# Minibinder substitutions against a nuclear transport factor 2 family protein

The target is a nuclear transport factor 2 family protein from Flavobacteriaceae.

Target sequence: MENEIKTVIETFVKAGEERNISAYKDILHTDFRVIANRYPTPDNTSILSAKQYTDLLSKKVIGGTKYNVIFKHIDIAEHSATVKAELKAENGGQLVTFLLVQNPENKWLIISDMATQTK

Starting binder sequence: SSPATRRREIIEDMEETIEELAEAFASDDNYDESPVIAARKILARAQAKSGLAEVEAIFREFKFLLNGLRR

The predicted pose of the binder on its target:
Amino acid sequence: MENEIKTVIETFVKAGEERNISAYKDILHTDFRVIANRYPTPDNTSILSAKQYTDLLSKKVIGGTKYNVIFKHIDIAEHSATVKAELKAENGGQLVTFLLVQNPENKWLIISDMATQTK
Amino acid sequence: SSPATRRREIIEDMEETIEELAEAFASDDNYDESPVIAARKILARAQAKSGLAEVEAIFREFKFLLNGLRR
Repeated sequence: MENEIKTVIETFVKAGEERNISAYKDILHTDFRVIANRYPTPDNTSILSAKQYTDLLSKKVIGGTKYNVIFKHIDIAEHSATVKAELKAENGGQLVTFLLVQNPENKWLIISDMATQTK
Repeated sequence: SSPATRRREIIEDMEETIEELAEAFASDDNYDESPVIAARKILARAQAKSGLAEVEAIFREFKFLLNGLRR
């Protein structure tokens, strides 16, 4: 169960590096949101749908960065999970909280990604 | 690849990227365009600079802004 959750998150990160949009269909909940708090300014919170996020990847506005994933905390509560991970790249990184849900077929899907850039 | 040519290429890259960003956030009521607005302000600052080094520094800010959306 924990290894499956790690694999889903590693797939998410790798798909971003490769801009492999089709990979997201297997790992994202339909109502997936990316949450960027205090972005683009301290007075804002930006929220992107799965379509917006994958559109930006396909258009090469975002993505293409190789991240090493460092798992800081994994908490599983029946059919839900919270994961804190650090995504490290050459030029900085992100500290990300992922929320996951298990669907009726017992697949773990990412429903939320809330990140803060690190320097 | 002169400094002027590289400066122009950076400005064009930012312009193209902002078009794609705006398309991803296009026309839905209650749509949050704040990332597009922020990107346009950075572009305007770069356009006001004549030197490559200054534009390169601003381009690093631009990439940092985009990385706030990147996962």

Every structure and outcome here is a model's prediction of the interface, not a laboratory measurement.

## L65F and R70M

The first mutant combines L65F in binder helix 3 with R70M in the tail beyond it. The starting binder cannot be placed reliably on the target, so neither old residue has assignable contacts. After these substitutions, the binder is predicted to hold on about as tightly as before. Its placement is still uncertain, leaving no contacts to interpret, and the starting design remains the parent sequence.

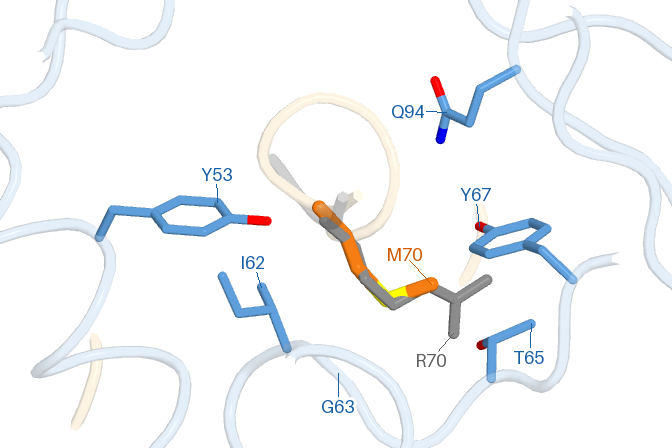
R70M is shown with target Y53, I62, Y67 and Q94, with the old side chain gray, the new one orange and target residues blue. Only one of the repeated predictions is pictured each time, with dashes for its possible hydrogen bonds; the text follows the consensus of the predictions, so the two can differ.

## F25N and L69M

F25N lies in helix 1 and L69M in helix 3, again with no dependable contacts for the old residues. Grafting them onto the parent sequence loosens its predicted grip. This mutant has no settled position either, so the structure offers no explanation. Both substitutions are dropped.

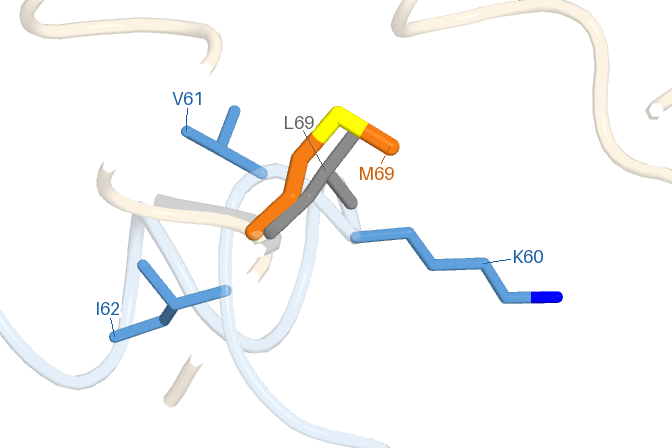
L69M is shown with target K60, V61 and I62, with the old binder laid onto the new pose.

## E20G and S34L

E20G removes an acidic side chain from helix 1, and S34L makes a small polar position in helix 2 hydrophobic. Neither old residue has identifiable partners. For this mutant, predicted binding improves greatly.

The binder now takes a defined position, with L34 against target P40 and N44, and G20 just grazing target K59 and V61. Leucine plausibly supplies a nonpolar surface for the proline ring, while glycine may let helix 1 approach more closely. This comparison cannot divide the credit between them. Both are carried forward in the new parent sequence.

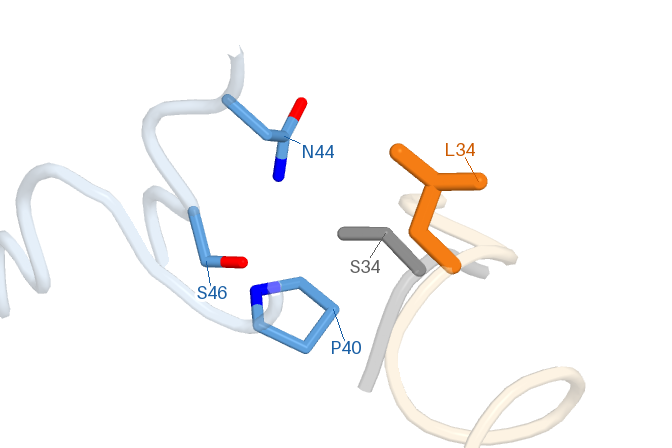
S34L is shown with target P40, N44 and S46.

## N30D and L65P

N30D alters a binder loop residue that hydrogen-bonds to the backbone of target I47 and has a backbone hydrogen bond with target Q52. L65P replaces a leucine that meets target Y39 through both packing and a backbone hydrogen bond. Adding the pair is expected to make binding much weaker.

The model can no longer place the binder reliably. Proline lacks a backbone NH and probably distorts helix 3, although aspartate's inability to donate a side-chain hydrogen bond may also matter. Neither is kept.

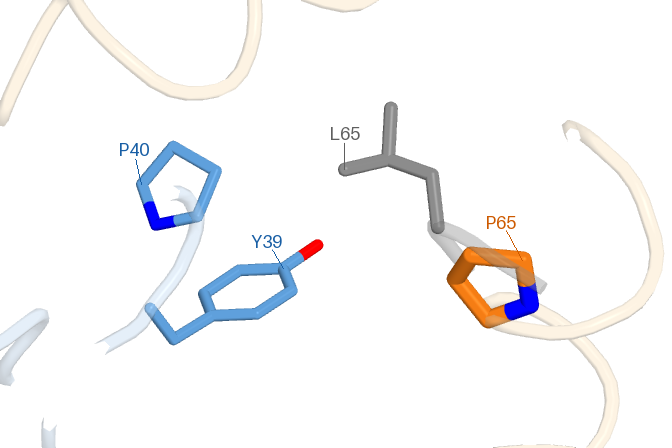
L65P is shown with target Y39 and P40, with the mutant laid onto the earlier design's pose.

## F25Y and D32S

Binder F25 rests against target L48 and L56 and has a backbone hydrogen bond to Q52, while binder loop residue D32 hydrogen-bonds to target N44 and S46. For F25Y with D32S, the model expects binding to fall sharply.

No dependable binding arrangement remains. Tyrosine may force a hydroxyl against the two leucines, and serine may be too short to reach both of aspartate's partners. Either could be responsible, and the parent sequence stands.

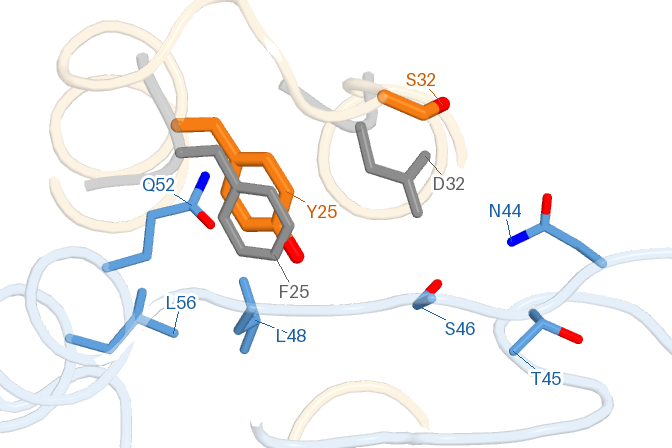
F25Y and D32S are shown with target N44, S46, L48, Q52 and L56.

## T17S and L69M

Binder T17, in helix 1, leans on target V61, and binder L69 lies against target Y39 and L48. After T17S and L69M, the binder is predicted to hold on more loosely than the parent sequence does.

S17 only brushes target V61, probably because it lacks threonine's methyl group. M69 keeps leucine's partners and adds target L56, and binder F64 gains contact with target Q117. However, helix 1 loses its contacts from A24 and S27 to target D55, along with the F25 backbone bond to target Q52. A less well seated helix 1 may outweigh the gains on helix 3. The pair is set aside.

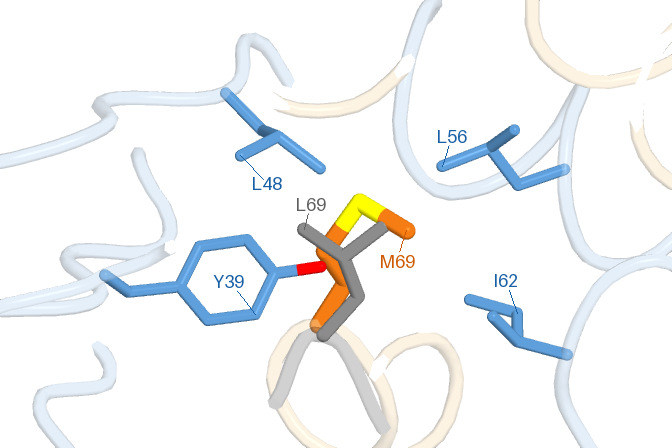
L69M is shown with target Y39, L48, L56 and I62.

## G68A and L69M

G68A adds a methyl group where helix 3 skims target A36, Y39 and Q117, and L69M again replaces the leucine beside target Y39 and L48. Grafting these onto the parent sequence greatly loosens its modelled grip.

The binder's position becomes uncertain. Because the previous mutant stays docked with M69, crowding by alanine is a reasonable suspect, though G68A is not tested alone. Neither substitution is retained.

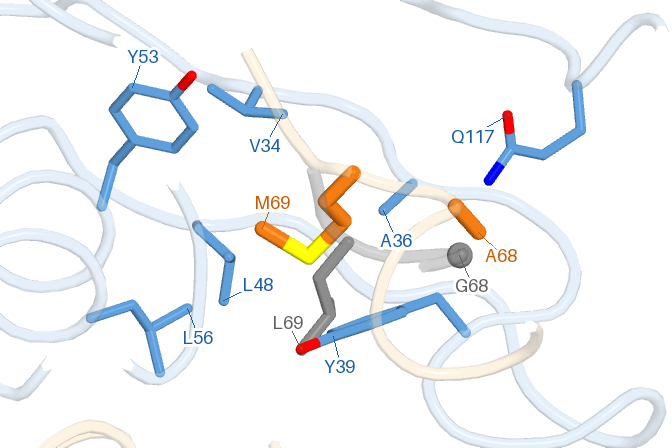
G68A and L69M are shown with target A36, Y39, L48, L56 and Q117.

## A24E

Binder A24 sits in helix 1, with its methyl group against D55 and L56 of a target helix. For the A24E mutant, predicted binding deteriorates severely.

This single substitution is enough to leave the binder without a reliable placement. Glutamate is probably too long for the space between the helices, and it would also bring negative charge beside target D55. The parent sequence keeps alanine.

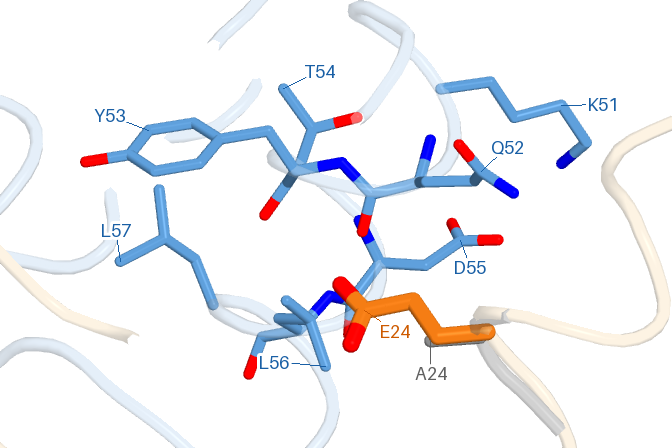
A24E is shown with target Q52, D55 and L56, with the mutant laid onto the earlier design's pose.

## L65Y and L66K

In helix 3, binder L65 has its packing and backbone bond with target Y39, and binder L66 contacts target V61. Adding L65Y and L66K should, by the prediction, make binding far weaker.

The binder shifts on the target. Y65 now meets target T41, and K66 hardly reaches target V61. New packing appears from binder L21, P35 and L69 to target P40, N44 and I62, respectively, but the binder loop loses its hydrogen bonds to target N44, S46 and I47. A bulkier ring and a charge together seem to fit this nonpolar surface poorly. Both leucines stay.

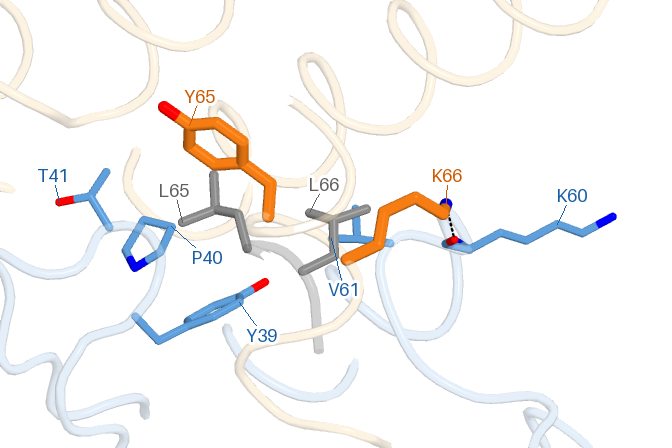
L65Y and L66K are shown with target Y39, P40, T41 and V61.

## E23Y and A24M

Binder E23, in helix 1, lies along target K59 and forms a salt bridge with it, while binder A24 fits against target D55 and L56. For E23Y with A24M, the model expects binding to fall steeply.

The docking is no longer well defined. Tyrosine cannot preserve the charge pairing, and methionine probably overfills the alanine site, but their effects cannot be separated here. The parent sequence is unchanged.

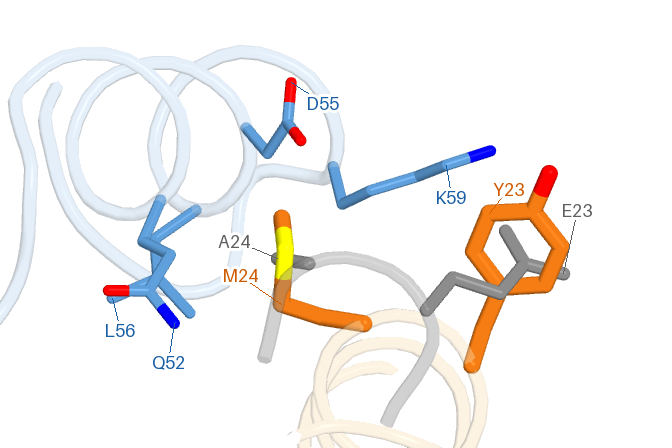
E23Y and A24M are shown with target Q52, D55, L56 and K59.

## G20V

Binder G20 makes only glancing contact with target K59 and V61. After G20V, the binder is predicted to hold on far more loosely than the parent sequence does.

Valine presses against both target residues, and binder A24 gains a backbone hydrogen bond to target Q52. Yet binder L21, E23 and A24 lose their packing with target V61, K59 and D55, respectively. The branched side chain appears to act as a wedge, making its own contacts at its neighbors' expense. Glycine is retained.

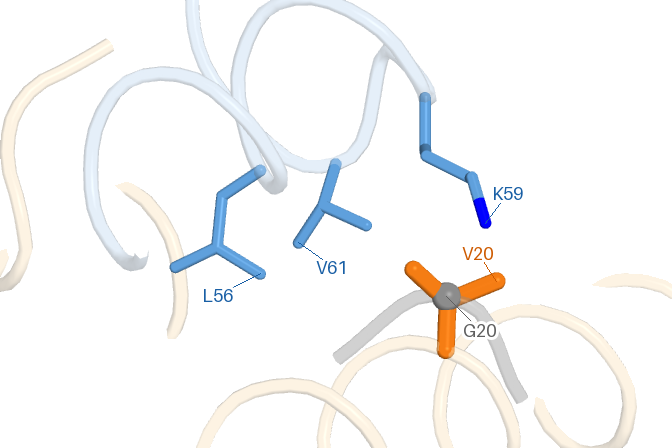
G20V is shown with target L56, K59 and V61.

## E23Q and A24Q

E23Q neutralizes the salt-bridge partner of target K59, and A24Q lengthens the side chain facing target D55 and L56. Grafting both onto the parent sequence loosens its computed grip by a wide margin.

The model finds no trustworthy placement, and the pair is discarded. Acidic, hydrophobic and neutral polar replacements of A24 all accompany large losses. That suggests size is the shared problem, although the latter two also come with a change at E23.

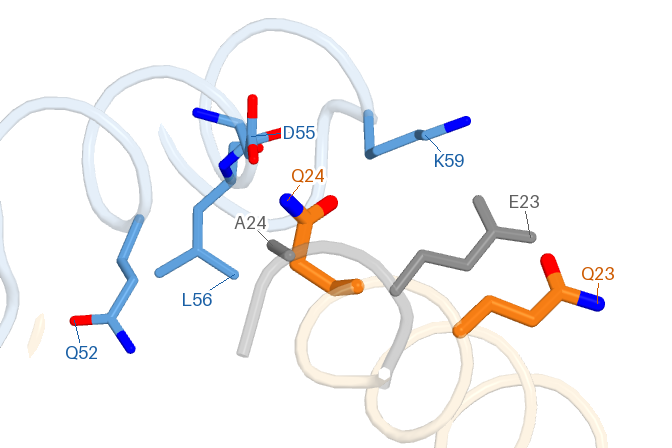
E23Q and A24Q are shown with target Q52, D55, L56 and K59.

## E23Q and D32Q

Two binder acids become glutamine: E23, which pairs with target K59, and D32, which hydrogen-bonds to target N44 and S46. For this mutant, binding is predicted to deteriorate.

Q23 still lies along target K59, with a hydrogen bond replacing the salt bridge. Q32 trades aspartate's partners for the backbone of target I47. Binder L21 also loses its packing with target V61, and binder F25 and S27 lose hydrogen bonds to target Q52 and D55. Lost charge pairing and altered reach may both contribute, and neither substitution is kept. The binder does stay docked with Q23, which further implicates A24Q in the preceding mutant.

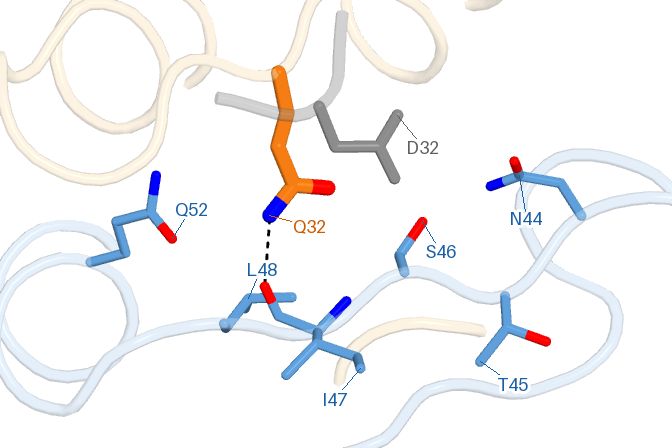
D32Q is shown with target N44, S46 and I47.

## D28H and D32Q

In the binder loop, D28 hydrogen-bonds to target S49 and rests against Q52, while D32 bonds to target N44 and S46. Adding D28H and D32Q is expected to make binding much weaker.

The complex loses its defined arrangement. The two short carboxylates probably help locate the loop along the target strand, and larger replacements may not reproduce that geometry. Both aspartates remain in the parent sequence.

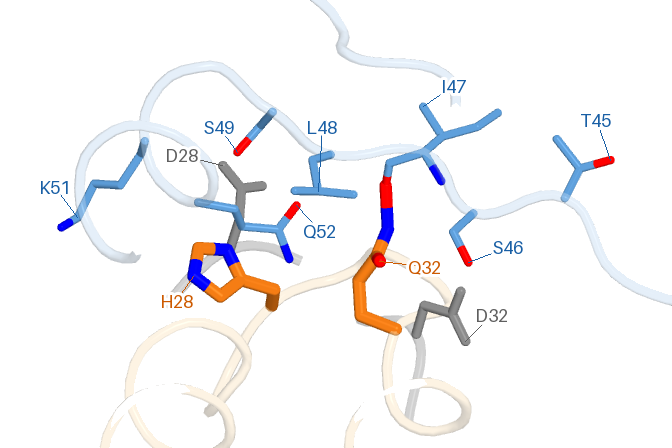
D28H and D32Q are shown with target S46, I47, S49 and Q52.

## F25L

Binder F25 sets its ring against target L48 and L56 and makes a backbone hydrogen bond to target Q52. For F25L, the model expects binding to rise.

L25 keeps the backbone bond but not the ring's packing. Binder F64 gains packing with target Q117, while binder N30 loses its bond to the target I47 backbone. A smaller hydrophobic residue may let the helices settle better, but the contacts do not clearly explain the gain. F25L joins the parent sequence.

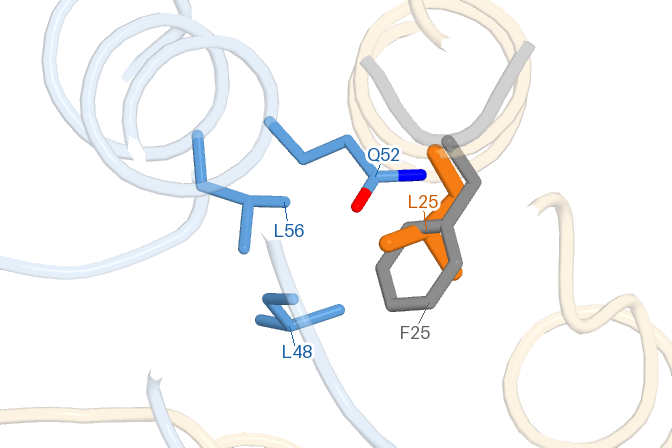
F25L is shown with target L48, Q52 and L56.

## N67D

Binder N67, in helix 3, is only just within reach of target Q94 and Q117. After N67D, the binder is predicted to hold on about as tightly as the parent sequence does.

D67 retains a faint contact with target Q94. Binder L25 gains packing with target L48, and binder N30 gains hydrogen bonds to target Q52 and the I47 backbone, without evident benefit. Position 67 seems peripheral enough to tolerate the charge. N67D is not carried forward.

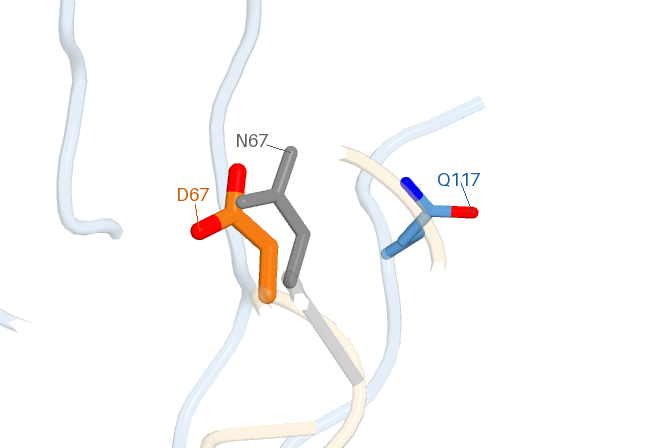
N67D is shown with target Q117.

## R70G and R71G

In the binder's tail, R70 lies against target I62, hydrogen-bonds to T65 and Y67, and has a backbone bond to Q94. Binder R71 contacts target F12, Y53, D113 and A115, with a backbone bond to Y53 and a salt bridge to D113. Grafting R70G and R71G onto the parent sequence improves its predicted grip.

Both glycines lightly touch target Y53, I62 and Q94, and G71 also skims target G63, G64, T65 and Y67. Binder F64 gains a backbone hydrogen bond to target Q117. The lost contacts would suggest the opposite outcome, but fitting two long, charged side chains into this partly nonpolar site may cost more than their bonds repay. Both substitutions enter the parent sequence, with their separate contributions unknown.

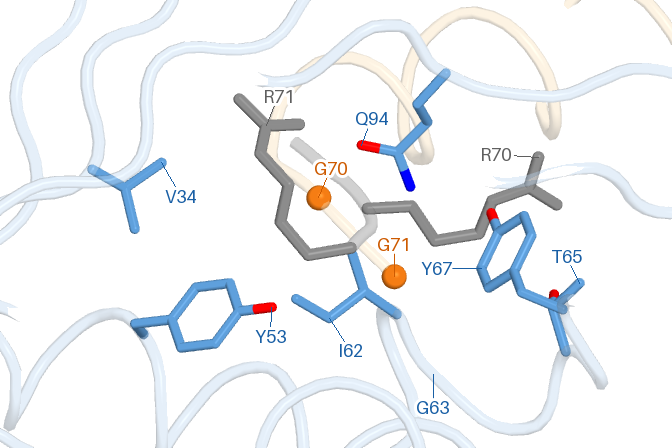
R70G and R71G are shown with target Y53, I62, T65, Y67 and Q94.

## S27N

Binder S27, at the end of helix 1, hydrogen-bonds to target D55. For the S27N mutant, modelled binding deteriorates.

N27 still bonds to target D55, and binder G68 gains a backbone hydrogen bond to target Q117, so the contacts do not account for the loss. The shorter serine may simply make its bond with less strain, and it is retained.

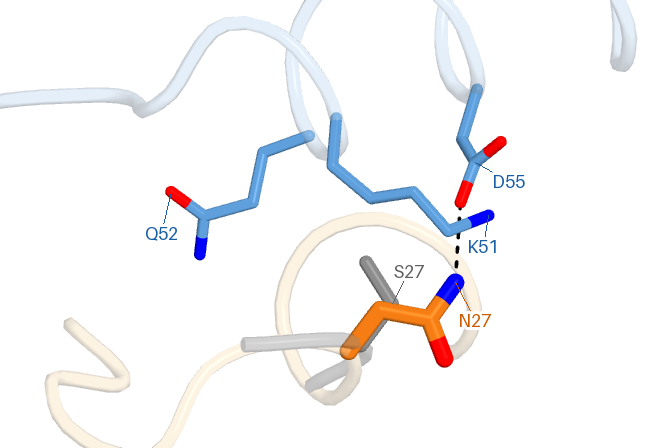
S27N is shown with target K51, Q52 and D55.

## The resulting binder and what the target favors

The best design overall carries E20G, F25L, S34L, R70G and R71G. It has a confidently modelled interface and is predicted to bind far better than the start.

Final binder sequence: SSPATRRREIIEDMEETIEGLAEALASDDNYDELPVIAARKILARAQAKSGLAEVEAIFREFKFLLNGLGG

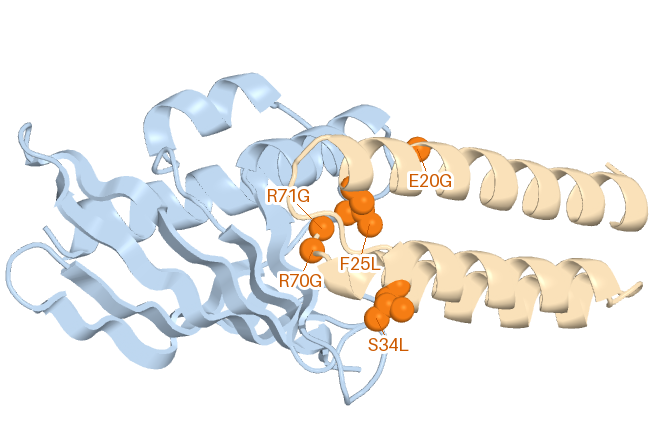
The whole final complex is shown with the target pale blue, the binder pale orange and side chains that differ from the start as orange spheres.

Along binder helix 1, the predictions favor small residues where the target is close: glycine at 20, beside target K59 and V61, and alanine at 24, against target D55 and L56. Leucine is preferred to phenylalanine at 25, and serine to asparagine at 27. Single substitutions support all four preferences. Around them, binder T17 and L21 cover target V61, and an acid at 23 pairs with target K59.

Elsewhere the evidence comes from paired substitutions and modelled contacts. It favors aspartates at binder 28 and 32 for target S49, N44 and S46, and nonpolar L34, P35 and A38 around target P40. On helix 3, it favors leucines at 65, 66 and 69 for target Y39, L48, L56 and V61, with binder F64 against target Q117 and glycines at 68, 70 and 71.

The predictions argue most directly against bulk at binder positions 20 and 24. Less certainly, they disfavor enlarging G68, replacing the interface acids, or putting proline, tyrosine, lysine or methionine at the helix 3 leucine positions where each is tried. Extra contacts alone are a poor guide on this target, where a smaller side chain often gives better predicted binding.